Biochemist: Our target is the C-terminal domain of a chaperone DnaJ protein from Viridiplantae, and the starting binder is our first baseline. Structures and shifts in binding alike are computed here, not measured.

Target sequence: MRREGVDIHSDAEVSYVDAILGTQVKITTVDGPVELKIPAGTQPGTTLLMAKRGVPRLGQPGVRGNHQVHVRVTIPKSLSSEERKLVEELREVTAKAKVGPFRF

Starting binder sequence: MSKSKKREKVREFLEFIEELAEEEGLTVEEYEALKRLYIAAANNGKLSRRDEVIIKAIAKRFSPKDREFIEELLKEFMH

In what direction, if any, would T27F, in the binder's loop between helices 1 and 2, be predicted to move binding to the target?

Structural biologist: Downward, and by a wide margin, in the prediction. The binder's Thr27 sits loosely beside the target's Thr46, Thr47, Leu48 and Leu49. With Phe27 the model no longer settles on a reliable placement. Perhaps a large aromatic ring is too bulky for a spot that held a small polar side chain. The baseline stands.

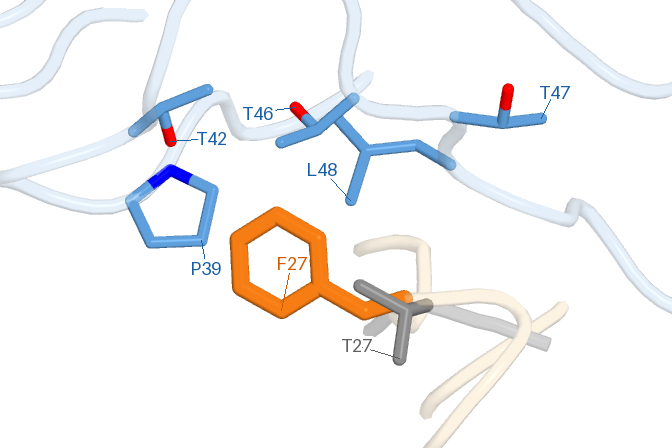
Close-up of T27F, with the old side chain gray, the new one orange and target residues, including Thr46, Thr47 and Leu48, blue. The close-ups each come from a single predicted structure, whose polar contacts are dashed; the text goes by what most predictions agree on, which may be fewer bonds.

Biochemist: Next is L14E, on helix 1. Could I trouble you to assess whether it is predicted to make a better or a worse binder?

Structural biologist: A better binder, by prediction. Leu14 has no steady contact with the target, whereas Glu14 comes loosely within reach of the target's Lys52. The likely gain is an acid placed near a base. L14E is carried forward, so the baseline now has Glu14.

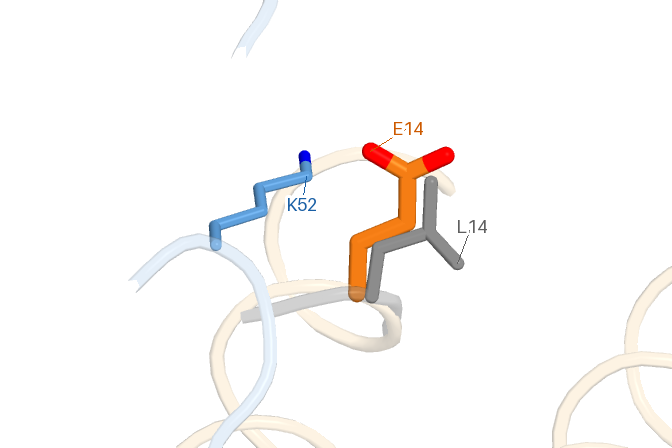
Close-up of L14E near the target's Lys52.

Biochemist: How is the predicted favourability of binding affected by E22N + L26Q + T27E + V28N, which runs from helix 1 through the loop into helix 2?

Structural biologist: It goes down, steeply, in the model. In the baseline, Glu22 packs against the target's Met50, pairs with its Arg53 and makes a backbone hydrogen bond to Lys37. Leu26 makes another to Leu49, Val28 packs on Leu49, and Thr27 lies nearby. None of the four new side chains is placed reliably. Polar groups may suit the greasy contacts poorly, but the blame can't be divided among them. The baseline is unchanged.

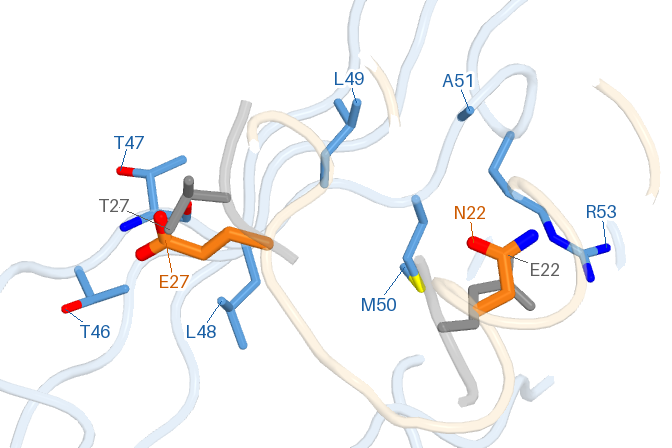
Close-up of E22N and T27E, laid onto the earlier design's pose, with target residues including Thr46, Leu49, Met50 and Arg53.

Biochemist: In which direction would Y31R, on helix 2, be expected to shift binding?

Structural biologist: Downward again, with a large predicted loss. Tyr31 packs on the target's Leu49 and Ala51, and Arg31 has no dependable position. A plausible reason is that a charged side chain is a poor substitute for an aromatic one against two nonpolar residues. This replacement is dropped.

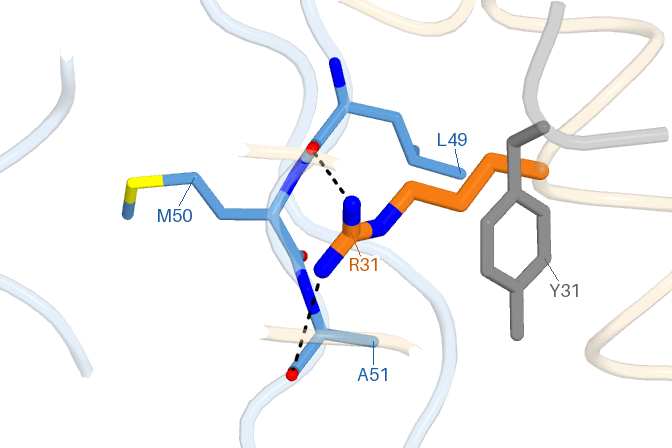
Close-up of Y31R beside the target's Leu49, Met50 and Ala51.

Biochemist: Now a subtle one, E22D on helix 1. Is the candidate a better or a worse binder by prediction?

Structural biologist: A worse binder, the model says, though the drop is not among the large ones. Asp22 keeps the backbone hydrogen bond to the target's Lys37 and the salt bridge to Arg53, but loses the packing on Met50. The shorter side chain probably gives up that contact. Glu22 stays.

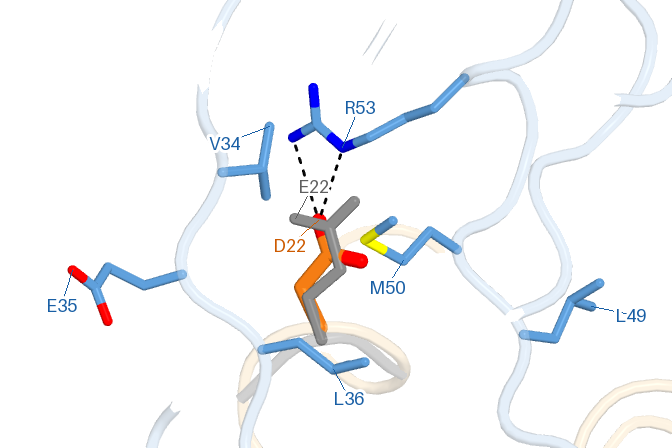
Close-up of E22D with target residues including Val34, Met50 and Arg53.

Biochemist: What happens to the predicted favourability of binding with E14R + E24D + V28I + Y31I, two replacements on helix 1 and two on helix 2?

Structural biologist: It falls a long way in the prediction. Glu14 lies near the target's Lys52, Glu24 forms a salt bridge with Lys37, Val28 packs on Leu49, and Tyr31 packs on Leu49 and Ala51. All four replacements lack a reliable placement. Arg14 would set a positive charge near Lys52, which may hurt, but nothing here separates the four. The baseline holds.

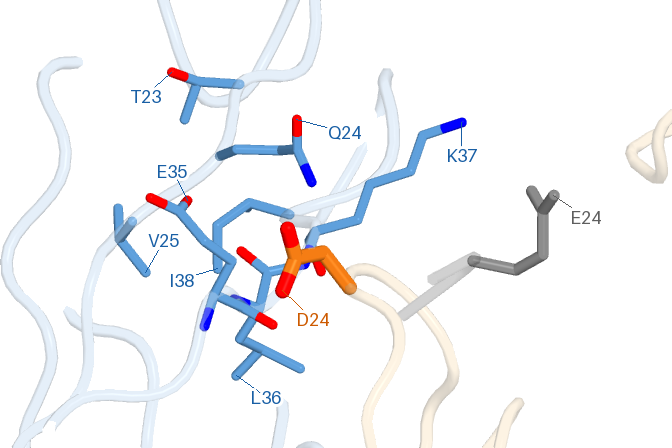
Close-up of E24D, laid onto the earlier design's pose, with target residues including Glu35, Leu36 and Lys37.

Biochemist: Then A21S + E22V + E24D on helix 1, with L37A on helix 2. Which way is binding predicted to move?

Structural biologist: Upward, in the prediction. Ala21 only grazes the target's Leu36 and Leu49, while Ser21 packs on Met50 and Ala51 and its side chain hydrogen-bonds to Ala51's backbone. Val22 gives up the salt bridge to Arg53, keeps the backbone bond to Lys37, and packs on both Val34 and Met50. Asp24 loses Glu24's salt bridge to Lys37, and residue 37 of the binder has no steady contact either way. Elsewhere, Glu14 now pairs with Lys52, Ile17 packs on Ala51, and Glu18 pairs with Arg53 instead of Lys52. A nonpolar Val22 facing nonpolar neighbours may help, but the credit belongs to the group. All four are carried forward.

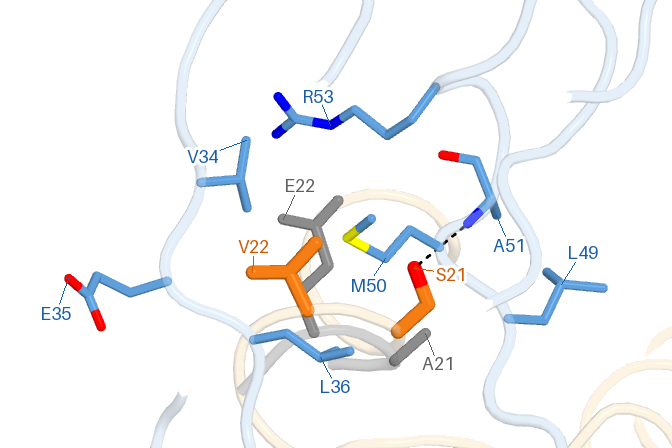
Close-up of E22V and A21S with target residues including Val34, Met50, Ala51 and Arg53.

Biochemist: From that new baseline, does E18W, on helix 1, give a better or a worse binder in the model?

Structural biologist: A much worse one, by prediction. Glu18 packs on the target's Lys52 and Arg53 and forms a salt bridge with Arg53. Trp18 still packs, on Ala51 and Lys52, but the salt bridge is gone, as are Glu14's salt bridge to Lys52 and Ile17's packing on Ala51. Packing by an uncharged ring apparently doesn't replace an acid beside two basic residues. Glu18 is kept.

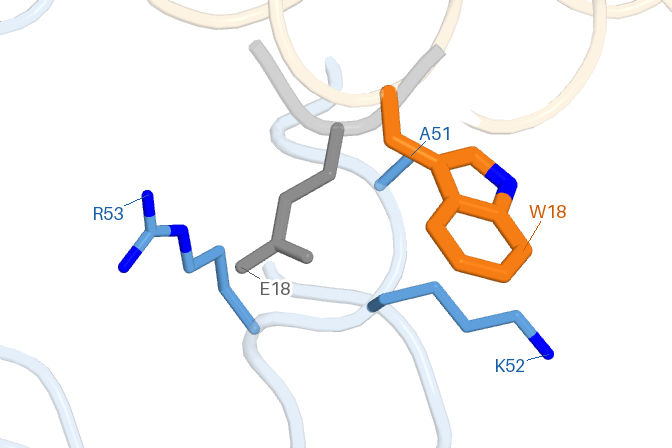
Close-up of E18W with the target's Ala51, Lys52 and Arg53.

Biochemist: How does I54T, on helix 3, affect the predicted favourability of binding?

Structural biologist: It is essentially unaffected in the prediction. Neither Ile54 nor Thr54 has a steady contact with the target, which fits a neutral result. Glu14 gains some packing on the target's Lys52, without visible benefit. The replacement isn't adopted.

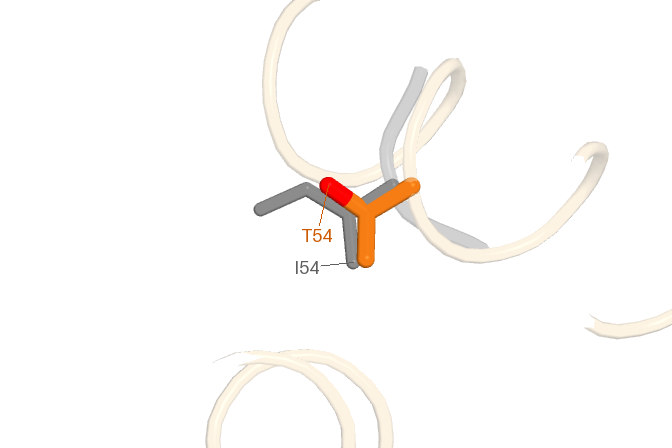
Close-up of I54T, with no target residue close enough to be drawn.

Biochemist: And E76P, near the end of helix 4: in what direction, if any, is binding expected to go?

Structural biologist: Upward, according to the model. Residue 76 touches nothing on the target before or after, so its own contacts don't explain the gain. At a distance, Glu18 adds a salt bridge to the target's Lys52, while Glu14 packs on Lys52 instead of pairing with it and Ile17 loses its packing on Ala51. That mixed picture leaves the cause open. Pro76 joins the baseline.

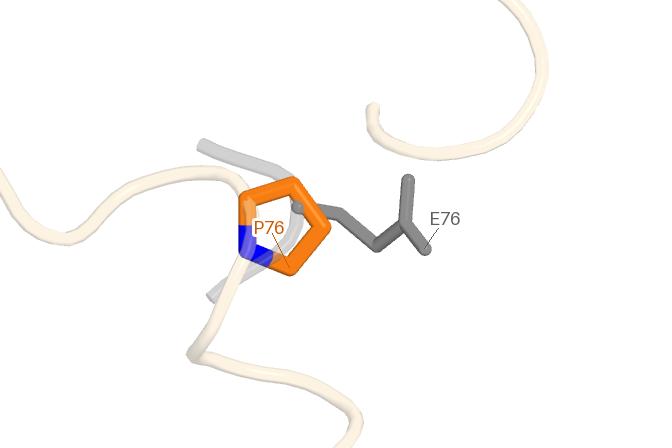
Close-up of E76P, with no target residue close enough to be drawn.

Biochemist: Would E14D + I17A on helix 1, L26M in the loop and R61K on helix 3 together be predicted to make a better or a worse binder?

Structural biologist: A far worse one, in the prediction. Asp14 still packs on the target's Lys52, Ala17 still grazes Ala51, and Met26 keeps the backbone hydrogen bond to Leu49. Lys61, however, loses Arg61's packing on Pro39, and Glu18 loses its salt bridges to Lys52 and Arg53. New contacts from Ser21 to Leu49's backbone and from Val28 to Gln68 don't make up for it. The lost charge pairing may matter most, though no single replacement can be blamed. The baseline stays.

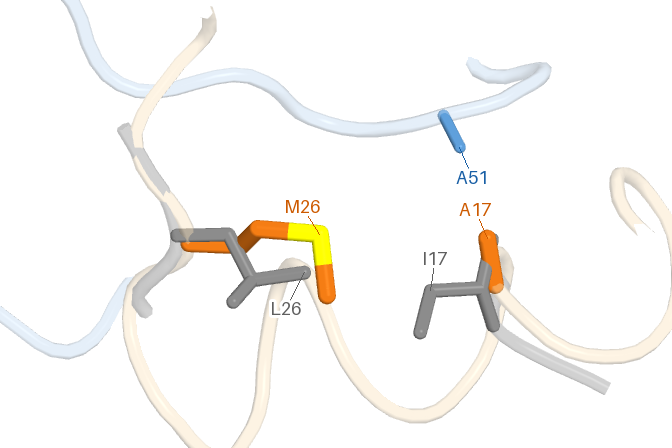
Close-up of L26M and I17A with the target's Ala51.

Biochemist: What does the model expect for the favourability of binding with I55L + K60R on helix 3 and E68A + E72R on helix 4?

Structural biologist: It goes down, by a plain but not a large predicted step. None of the four positions has a steady contact with the target, before or after. The one recorded loss is Glu18's salt bridge to Lys52, and how such distant replacements cause it isn't clear. None is kept.

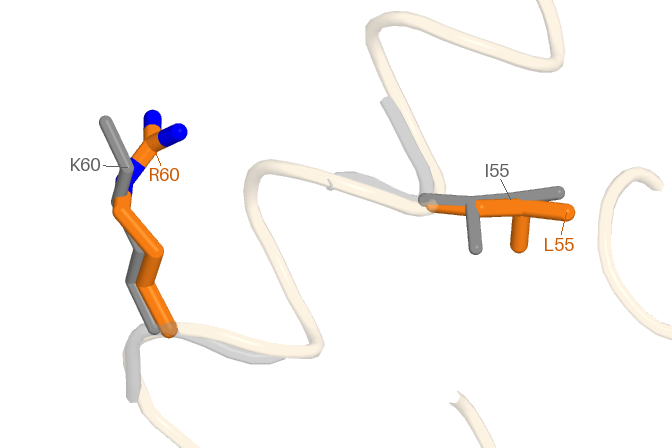
Close-up of I55L and K60R, with no target residue close enough to be drawn.

Biochemist: Take R11H + E15L + E23W on helix 1, with T27N in the loop. Where is binding predicted to head?

Structural biologist: Sharply downward, in the prediction. Glu15's salt bridge to the target's Lys52 has no counterpart in Leu15, which carries no charge. Arg11's slight contact with Val63 goes, Thr27's packing on Thr46 loosens with Asn27, and Trp23 stays only near Lys37. Glu18 also loses its link to Arg53. Tyr31 gains packing on Ala51, to no evident advantage. The four can't be untangled here, and the baseline remains.

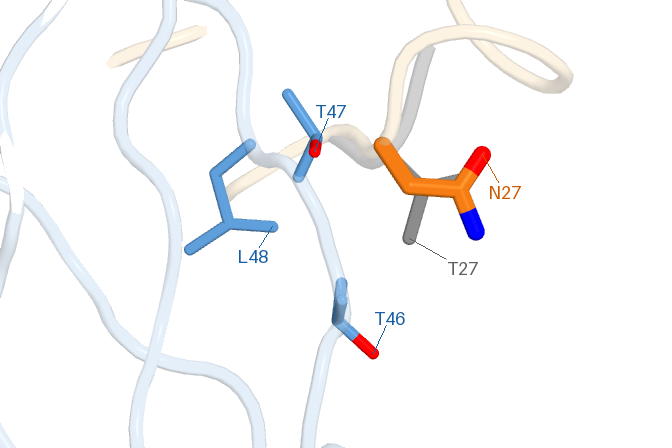
Close-up of T27N with the target's Thr46, Thr47 and Leu48.

Biochemist: Then E23W by itself. Is that a better or a worse binder, as predicted?

Structural biologist: Much worse, by prediction, so this replacement is damaging even alone. Both Glu23 and Trp23 make only slight contact with the target's Lys37, while Glu14 loses its packing on Lys52. Losing a negative charge near a lysine may contribute, but the contacts don't fully account for so large a drop. Glu23 stays.

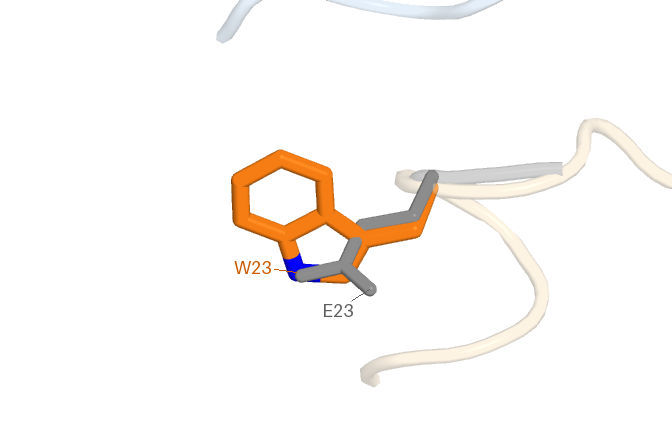
Close-up of E23W, with no target residue close enough to be drawn.

Biochemist: How is the predicted favourability affected by E15Q, also on helix 1?

Structural biologist: It drops heavily in the model. Glu15 forms a salt bridge with the target's Lys52. Gln15 is nearly the same size but uncharged, and its placement is unreliable. The missing charge is the likeliest reason. The baseline keeps Glu15.

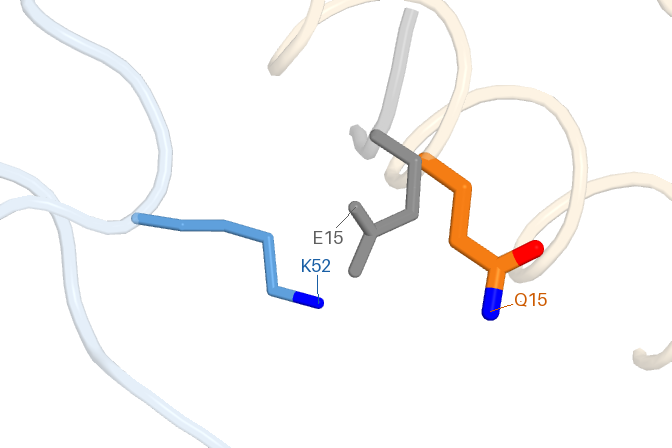
Close-up of E15Q near the target's Lys52.

Biochemist: And E15D + E23R on helix 1, L26V in the loop and R61E on helix 3: which way would they be expected to move binding?

Structural biologist: Downward, far down, in the prediction. Asp15 keeps the charge but not the salt bridge to the target's Lys52, perhaps because it is shorter. Glu61 loses the packing on Pro39, Arg23 remains only near Lys37, and Val26 retains the backbone bond to Leu49. Glu18 also loses Arg53, and Ser21 its packing on Met50, despite new packing by Glu18 and Tyr31 on Ala51 and by Val22 on Arg53. The shares can't be separated. Nothing is carried forward.

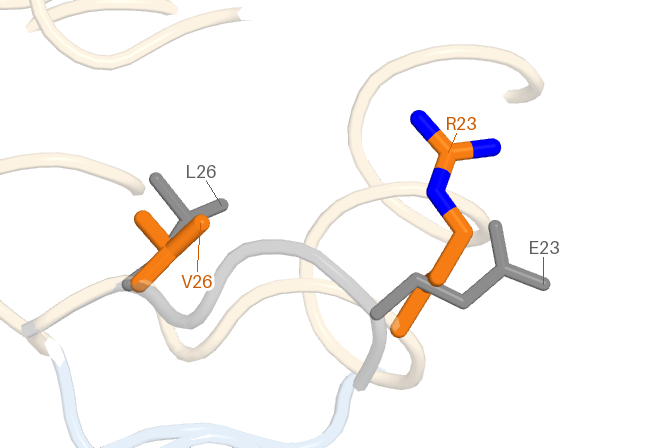
Close-up of L26V and E23R, with no target residue close enough to be drawn.

Biochemist: Which design finishes as the overall best?

Structural biologist: The baseline that took in E76P, carrying L14E + A21S + E22V + E24D + L37A + E76P. It is predicted to bind far better than the start.

Final binder sequence: MSKSKKREKVREFEEFIEELSVEDGLTVEEYEALKRAYIAAANNGKLSRRDEVIIKAIAKRFSPKDREFIEELLKPFMH

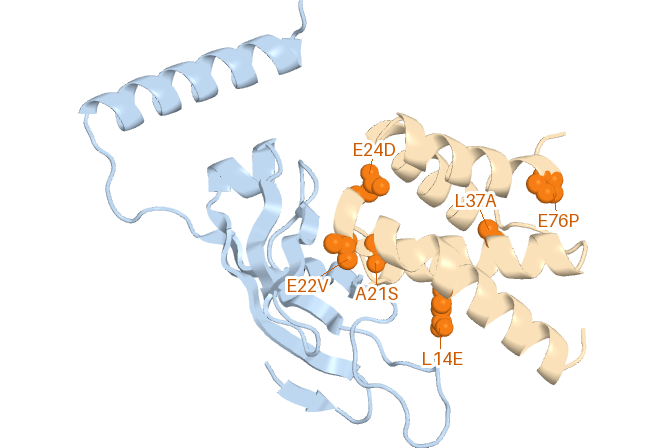
The whole final complex, target pale blue and binder pale orange, with side chains that differ from the start as orange spheres.

Biochemist: So what does this target want from a binder?

Structural biologist: The predictions favor acids on helix 1 facing the target's Lys52 and Arg53. Glu15 and Glu18 look essential: neither Gln at 15 nor Trp at 18 is tolerated, and Glu14 improves on Leu. Glu23 is also best left alone, though its contacts don't fully say why. Beside them, the target's Val34 and Met50 seem to favor a nonpolar Val22, and Ser21 adds a hydrogen bond, but those two arrived together with other replacements.

Around the target's Leu49, the predictions favor Tyr31 over Arg, with Val28 packing alongside. Position 27 should stay small, since Phe does badly there. Leu26 contributes a backbone hydrogen bond that Met and Val also keep, so its side chain remains an open question. Arg61 packs on Pro39, and both candidates that lost this contact fared badly, though each carried other replacements. What to avoid, then, is removing acids near the basic residues, putting charge against the nonpolar patch, or crowding the loop. Positions away from the interface aren't automatically neutral: I54T changes little, while E76P helps for reasons the contacts don't show.